The surface this nanobody covers on VF530, a DNA-binding protein from Pseudoalteromonas, is a patchwork of helices and loops. It draws on the N-terminal region, a segment near the middle of the chain and another farther along, and it mixes hydrophobic, polar and charged side chains.

The target sequence is: MSNEELFGNNPLQGVKLEQVVSELVDQYGWELLHAYLQLNCFKNNPDLKSAAKFLRKTQWAQDKVENFYLYRLKNLPKPDDVQYQLPPRDRVIPEDHKPGEPCELSFSDAKRIQAKKEAKDRARTRKQRSNETNPWGN

The starting nanobody is: QVQLQESGGGLVQAGGSLRLSCKASGIVSSIYLTTWYRQAPGKERELVALIFSDGRANTVDSVKGRFTISRDNVQNTVYLEMNNLKPEDTAVYYCNARLSDSYDGYWGQGTQVTVSS

Co-folded model of the target and the binder:
Amino acid sequence: MSNEELFGNNPLQGVKLEQVVSELVDQYGWELLHAYLQLNCFKNNPDLKSAAKFLRKTQWAQDKVENFYLYRLKNLPKPDDVQYQLPPRDRVIPEDHKPGEPCELSFSDAKRIQAKKEAKDRARTRKQRSNETNPWGN
Amino acid sequence: QVQLQESGGGLVQAGGSLRLSCKASGIVSSIYLTTWYRQAPGKERELVALIFSDGRANTVDSVKGRFTISRDNVQNTVYLEMNNLKPEDTAVYYCNARLSDSYDGYWGQGTQVTVSS
Repeated sequence: MSNEELFGNNPLQGVKLEQVVSELVDQYGWELLHAYLQLNCFKNNPDLKSAAKFLRKTQWAQDKVENFYLYRLKNLPKPDDVQYQLPPRDRVIPEDHKPGEPCELSFSDAKRIQAKKEAKDRARTRKQRSNETNPWGN
Repeated sequence: QVQLQESGGGLVQAGGSLRLSCKASGIVSSIYLTTWYRQAPGKERELVALIFSDGRANTVDSVKGRFTISRDNVQNTVYLEMNNLKPEDTAVYYCNARLSDSYDGYWGQGTQVTVSS
């Protein structure tokens, strides 16, 4: 079974990672992408080949970028919870889900999202400290 | 360089059980995700179940409570245990293994499951 036969409606099918990054950069630029994704490969002297190389070696980062491609650039409807656990390239996209206009993005929205993530991380750190006496703690 | 071999399919009466196996060979240490899909004639391919190398597992709602996915790291095999089978479970079942250093998954050739009423 070829990937084209199973995943033909997935916009990532047959698209190399460098091309994914190229399309995102063409639409949004490196600075806005970094503001949303918080990946150093988009910040310090970014270029397509080095970014793609980093993402290829770093599955969580690749998933983050490919999720952004599907649901922000291509503006596809979000999948159900189980599909969402799959790497983005492994998702079966229903034929009636078509790419839409790229989402409009802004630095102010990116800052708001980042502030929410930092607050959540501080709350998680406080919870981990309160469990510090747990001998089976992580 | 991973090869996948599915087995355990066949014909079974409704209410019966089958256990599918997806045995991986080759350079298997980098497999981090194994997935079962199915495709019935004239229908869209659909996800059935997934399991990560760290043991996290899930099944889709249509088979939850009837299907269980598990793994045996010694045998490099992922199992799909299917209970209380229904005619609508009739399909070719495929396993896919994704490696941590590859962007494409590896596929088995599929195994037919036929559930008669």

Numbering runs sequentially along each chain and follows no antibody scheme. Every structure here is a computational prediction, and every effect is calculated at the modelled interface rather than measured. Each candidate is made from the template, meaning the best design so far, and CDR1, CDR2 and CDR3 are the nanobody's three variable loops.

Problem: The starting nanobody has no reliable placement on the target, so its residues have no contacts to go by. What happens with F52L+R98Y, which trades an aromatic ring in CDR2 for leucine and a positive charge in CDR3 for tyrosine?

Solution: Predicted binding is reduced. The candidate cannot be placed reliably either, so contacts offer no explanation, and neither substitution can be blamed alone.

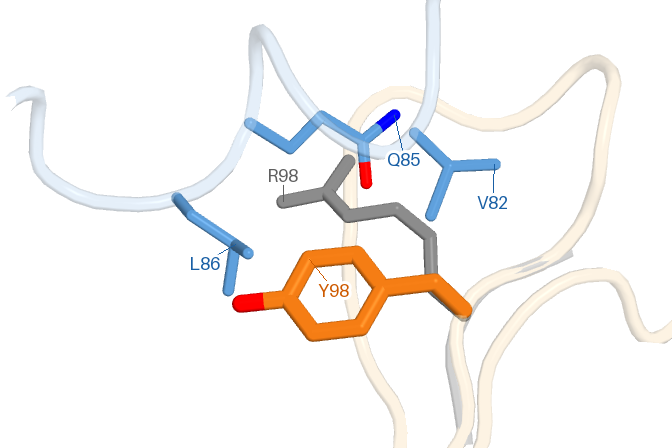
R98Y is shown with the old binder laid onto the new pose, the old side chain in gray, the new one in orange and target Val82, Gln85 and Leu86 in blue. In every panel, a dashed line is a polar contact in that particular model; the description keeps to bonds found in a majority of the models.

Problem: S100K+D104K puts two lysines into CDR3, replacing a serine and an aspartate that have no established partners. How does a more positive loop fare?

Solution: The pair is computed to be unfavorable. The net charge shifts considerably, but the nanobody's position on the target remains uncertain.

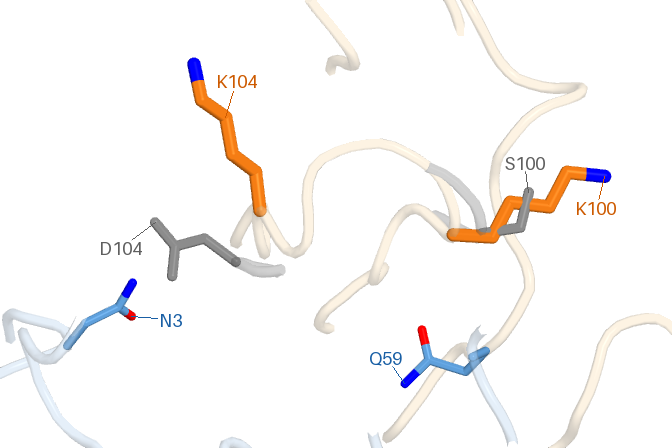
S100K+D104K is shown with target Asn3 and Gln59.

Problem: What does S100K do alone, lengthening the small, polar Ser100 of CDR3 while the binder keeps Asp104?

Solution: Predicted affinity is lower than the template's. This lysine is therefore unfavorable even with the aspartate in place, although the model is too uncertain to show why.

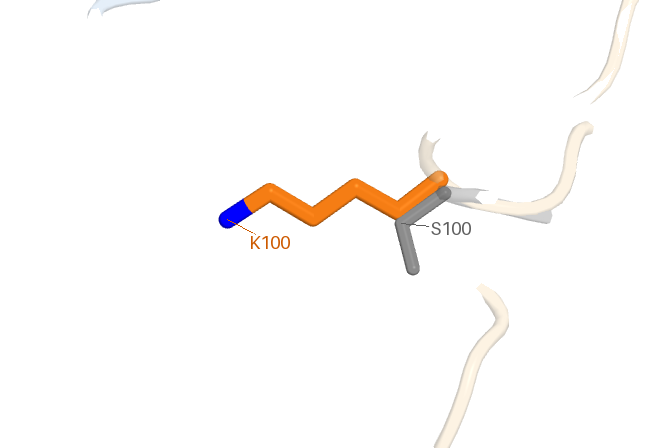
S100K is shown with the old binder laid onto the new pose and no target residue near enough to draw.

Problem: Binder Leu50, in CDR2, has no dependable contacts. What follows when L50R exchanges its hydrophobic side chain for a long, charged one?

Solution: The substitution reduces predicted binding, and no trustworthy arrangement emerges. Arginine is costly to bury without a partner for its charge, which is one possible reason.

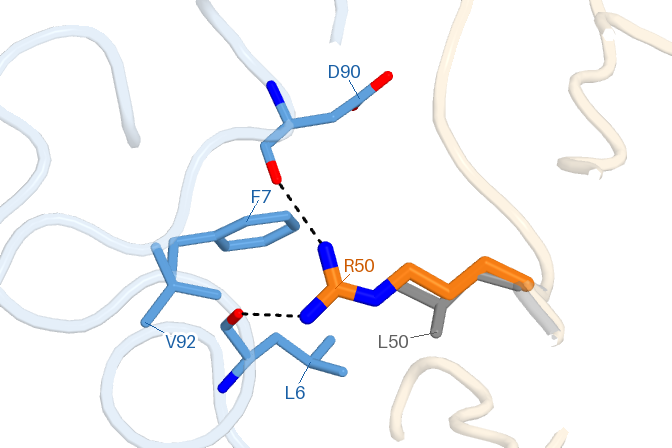
L50R is shown with target Leu6, Phe7, Asp90 and Val92, the old binder laid onto the new pose.

Problem: Y32M+R98S replaces a CDR1 tyrosine with flexible methionine and the CDR3 arginine with small serine. Neither original residue has a known contact. What is the effect of trimming both?

Solution: Predicted affinity is lower. With the complex still ill-defined, the cost cannot be traced to a contact or divided between the substitutions.

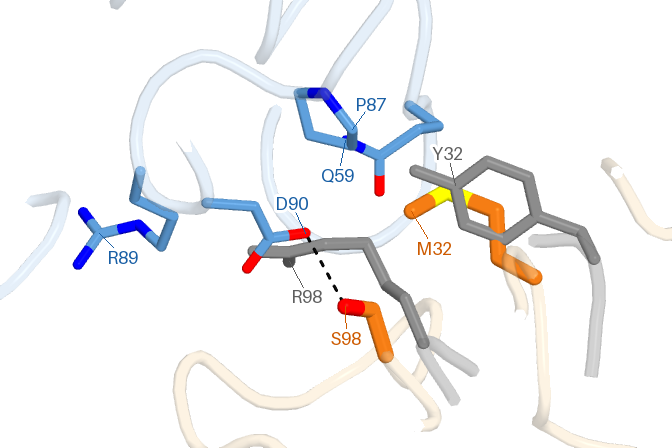
Y32M+R98S is shown with target Gln59, Pro87, Arg89 and Asp90.

Problem: Binder Asn58 is a polar CDR2 residue whose partners are undetermined. How does N58I, a branched hydrocarbon of similar size, compare?

Solution: Isoleucine is computed to be unfavorable. It gives up the amide's ability to form hydrogen bonds, but the placement is too doubtful to identify a lost bond.

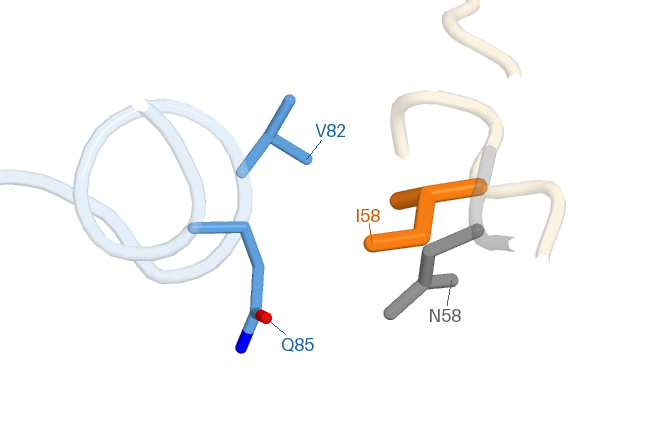
N58I is shown with target Val82 and Gln85.

Problem: N58G+S100R removes that same CDR2 side chain altogether and puts arginine into CDR3, again with no template contacts as a guide. Which way does the prediction move?

Solution: Predicted binding is reduced, and the starting sequence remains the template. The candidate has no dependable geometry from which to read a cause.

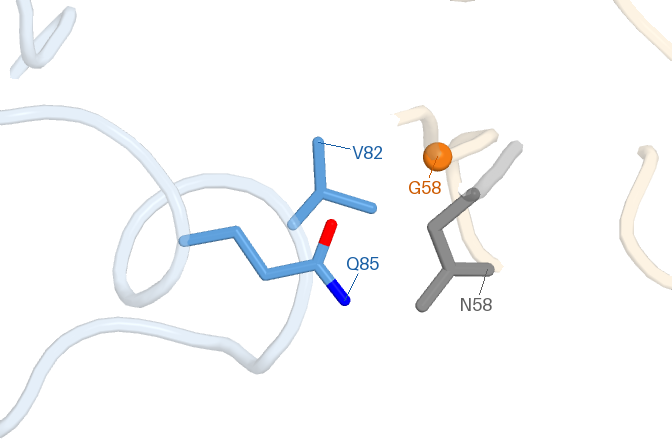
N58G is shown with target Val82 and Gln85.

Problem: L50F keeps binder position 50 hydrophobic, replacing a leucine that has no assigned contacts with a larger, flat ring. What does this do to the complex?

Solution: Predicted binding is greatly improved, and L50F is carried forward in the new template. The nanobody now has a well-defined position, with Phe50 against target Val82, Gln85 and Leu86. The ring probably spans this largely nonpolar patch better than leucine does, and such a patch would also be a poor home for the arginine tried earlier.

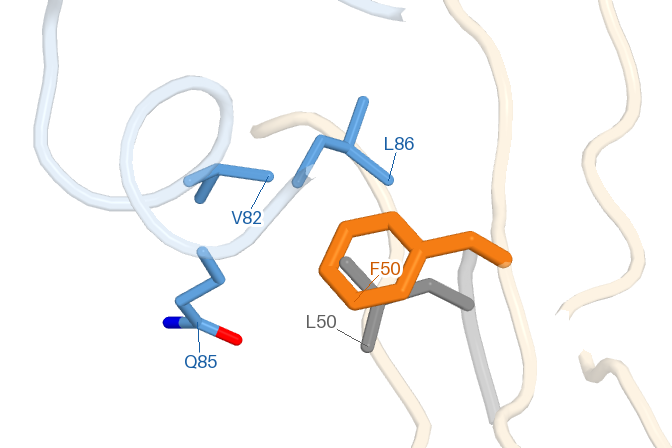
L50F is shown with target Val82, Gln85 and Leu86.

Problem: In the template's CDR3, Arg98 lies against target Asp90 and forms a salt bridge with it, while Asp101 has no consistent partner. What comes of R98D+D101W, a charge reversal together with a bulky aromatic?

Solution: Predicted affinity is far lower, and the reliable placement is lost. Aspartate at 98 would put one negative charge near another where a salt bridge had been. That is a plausible cause, though the tryptophan may contribute too.

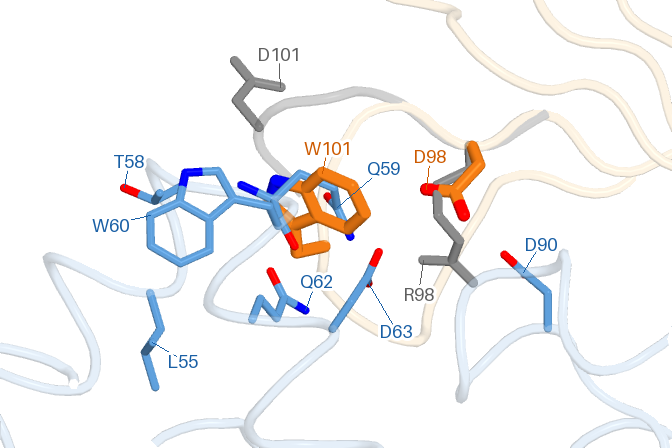
R98D+D101W is laid onto the template's pose, with target residues including Gln59, Trp60, Asp63 and Asp90.

Problem: Binder Phe52, in CDR2, only grazes target Gln85. F52Y adds a hydroxyl group to its ring. Does so small a change register?

Solution: It does: predicted binding is improved, and the template now carries L50F+F52Y. Tyr52 forms a hydrogen bond to the backbone of target Gln85, while binder Phe50 loses its contact with target Val82. The hydroxyl appears to turn a marginal contact into a directional one that is worth more than the lost packing.

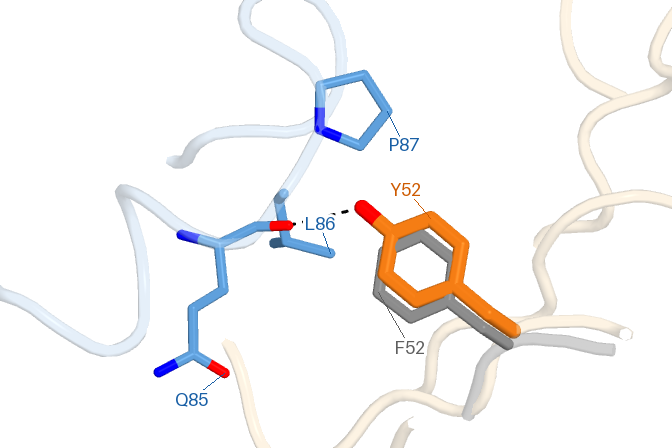
F52Y is shown with target Gln85, Leu86 and Pro87.

Problem: Binder Gly105, in CDR3, has no side chain and makes no lasting contact with the target. What does G105L bring?

Solution: Predicted binding is essentially unchanged, so the template stays as it is. Leu105 reaches target Phe7, binder Leu33 meets target Asp90, and binder Tyr103 forms a hydrogen bond to the backbone of target Leu17. Meanwhile, Tyr37 in the binder's framework loses its packing against target Phe7 and Val92 and its hydrogen bond to the backbone of target Asp90. The gains and losses seem to cancel, which is why a new contact has to be judged along with the rest of the interface.

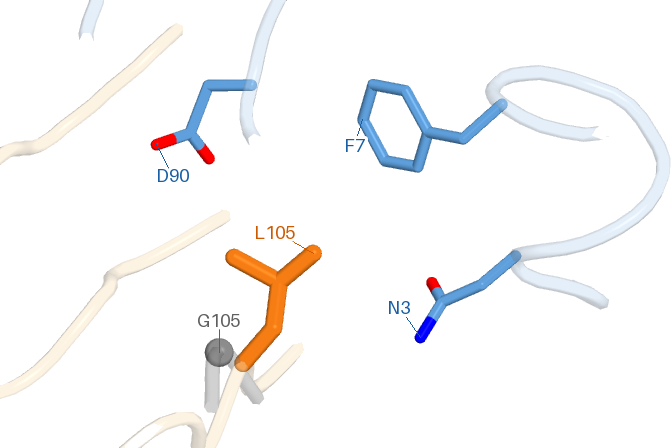
G105L is shown with target Asn3, Phe7 and Asp90.

Problem: Binder Asp101 still has no regular partner on the target. What results from D101N, which keeps the shape of this CDR3 residue but removes its charge?

Solution: Predicted affinity stays about the same, and the substitution is not kept. Asn101 just brushes target Arg56 and Lys57, apparently too lightly to matter.

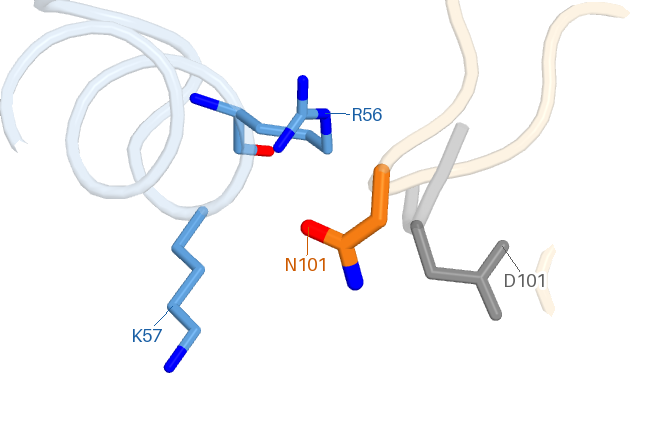
D101N is shown with target Arg56 and Lys57.

Problem: Binder Arg98 rests against target Asp90 and pairs with its charge. How does R98E fare, with a fairly long, flexible side chain of the opposite sign?

Solution: It is computed to be strongly unfavorable, and the nanobody can no longer be placed with confidence. This time position 98 is changed alone, so the loss belongs to it. The likely reason is that attraction to target Asp90 becomes repulsion, which also fits the earlier candidate containing R98D.

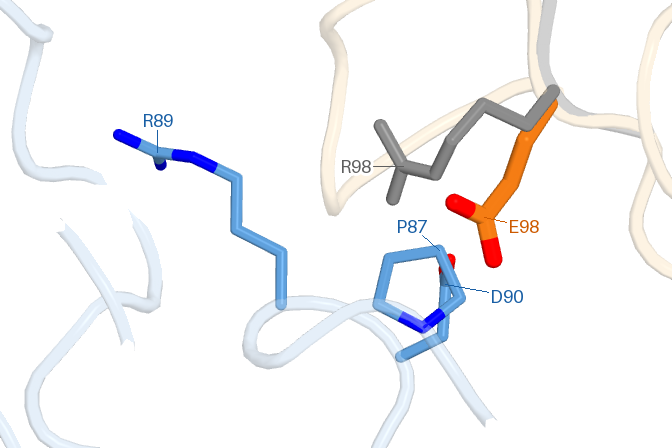
R98E is laid onto the template's pose, with target Pro87, Arg89 and Asp90.

Problem: Binder Phe50 now sits against target Gln85 and Leu86. What happens when F50T puts a small, branched side chain with a hydroxyl at this CDR2 position?

Solution: Predicted binding is sharply reduced, and the complex loses its defined arrangement. Threonine is probably too short and too polar to cover the patch. Of the four residues seen here, phenylalanine alone supports a reliable placement, suggesting that both size and hydrophobic surface count.

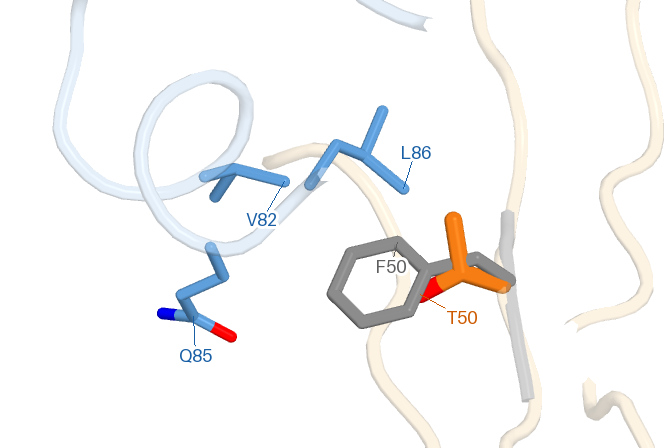
F50T is laid onto the template's pose, with target Val82, Gln85 and Leu86.

Problem: Neither Asp101 nor Gly105 in the template's CDR3 holds a steady contact with the target. What is the result of D101N+G105L, two substitutions that each leave predicted binding about level?

Solution: Predicted affinity is higher, and both join the template. Asn101 now packs against target Arg56 and Lys57, and its backbone forms a hydrogen bond to target Gln59. Leu105 again meets target Phe7, with the same gains at binder Leu33 and Tyr103 and the same losses at binder Tyr37 as before. In addition, binder Tyr32 forms a hydrogen bond to target Asp63.

Neither substitution achieves this alone. One reading is that leucine shifts how CDR3 lies on the target, and the neutral asparagine then lets the loop settle closer.

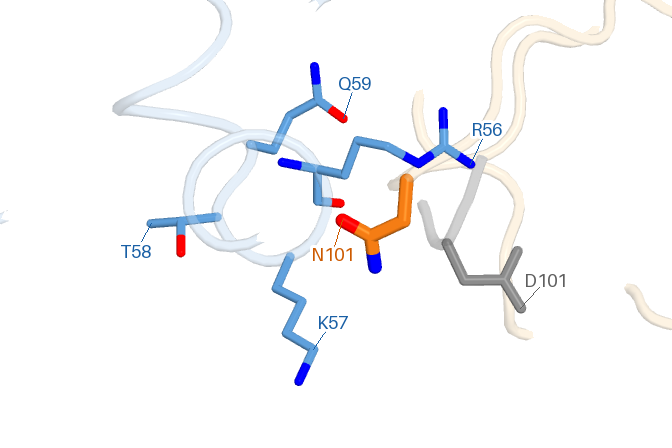
D101N is shown with target Arg56, Lys57, Thr58 and Gln59.

The best design overall carries L50F+F52Y+D101N+G105L. Its predicted binding is greatly improved over that of the starting nanobody, and its interface is modelled with confidence.

Its sequence is: QVQLQESGGGLVQAGGSLRLSCKASGIVSSIYLTTWYRQAPGKERELVAFIYSDGRANTVDSVKGRFTISRDNVQNTVYLEMNNLKPEDTAVYYCNARLSNSYDLYWGQGTQVTVSS

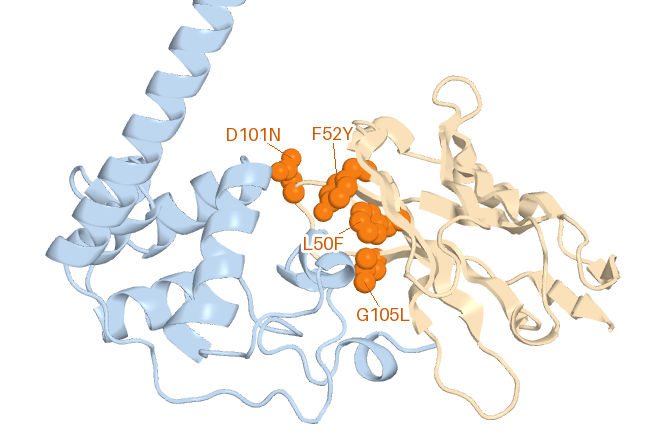
The whole final complex is shown with the target in pale blue, the binder in pale orange and the side chains that differ from the start as orange spheres.

Against this target, the predictions chiefly favor a binder that grips the stretch from Gln85 to Asp90. That calls for a large hydrophobic ring at binder position 50, over target Gln85 and Leu86, and a positive arginine at 98, paired with target Asp90. Tyrosine is preferred to phenylalanine at 52, where it can bond to the target backbone. In the final model, binder Asn58 adds a hydrogen bond to target Gln85, while binder Tyr32 and Leu33 lie against target Pro87.

Beyond that stretch, the predictions favor neutral asparagine at binder position 101 together with hydrophobic leucine at 105, engaging the target around Arg56 and at Phe7, respectively. Binder Tyr103 reaches target Lys16, Leu17, Arg56 and Arg89, and framework residues Tyr37, Arg45 and Trp107 gather on target Leu6, although no substitution tests their importance.

The changes most clearly to avoid are a negative charge at binder position 98 and a small polar residue at 50. Arginine at 50, isoleucine at 58 and lysine at 100 are also computed to be unfavorable, but that evidence is weaker because it comes from designs with no reliable placement on the target.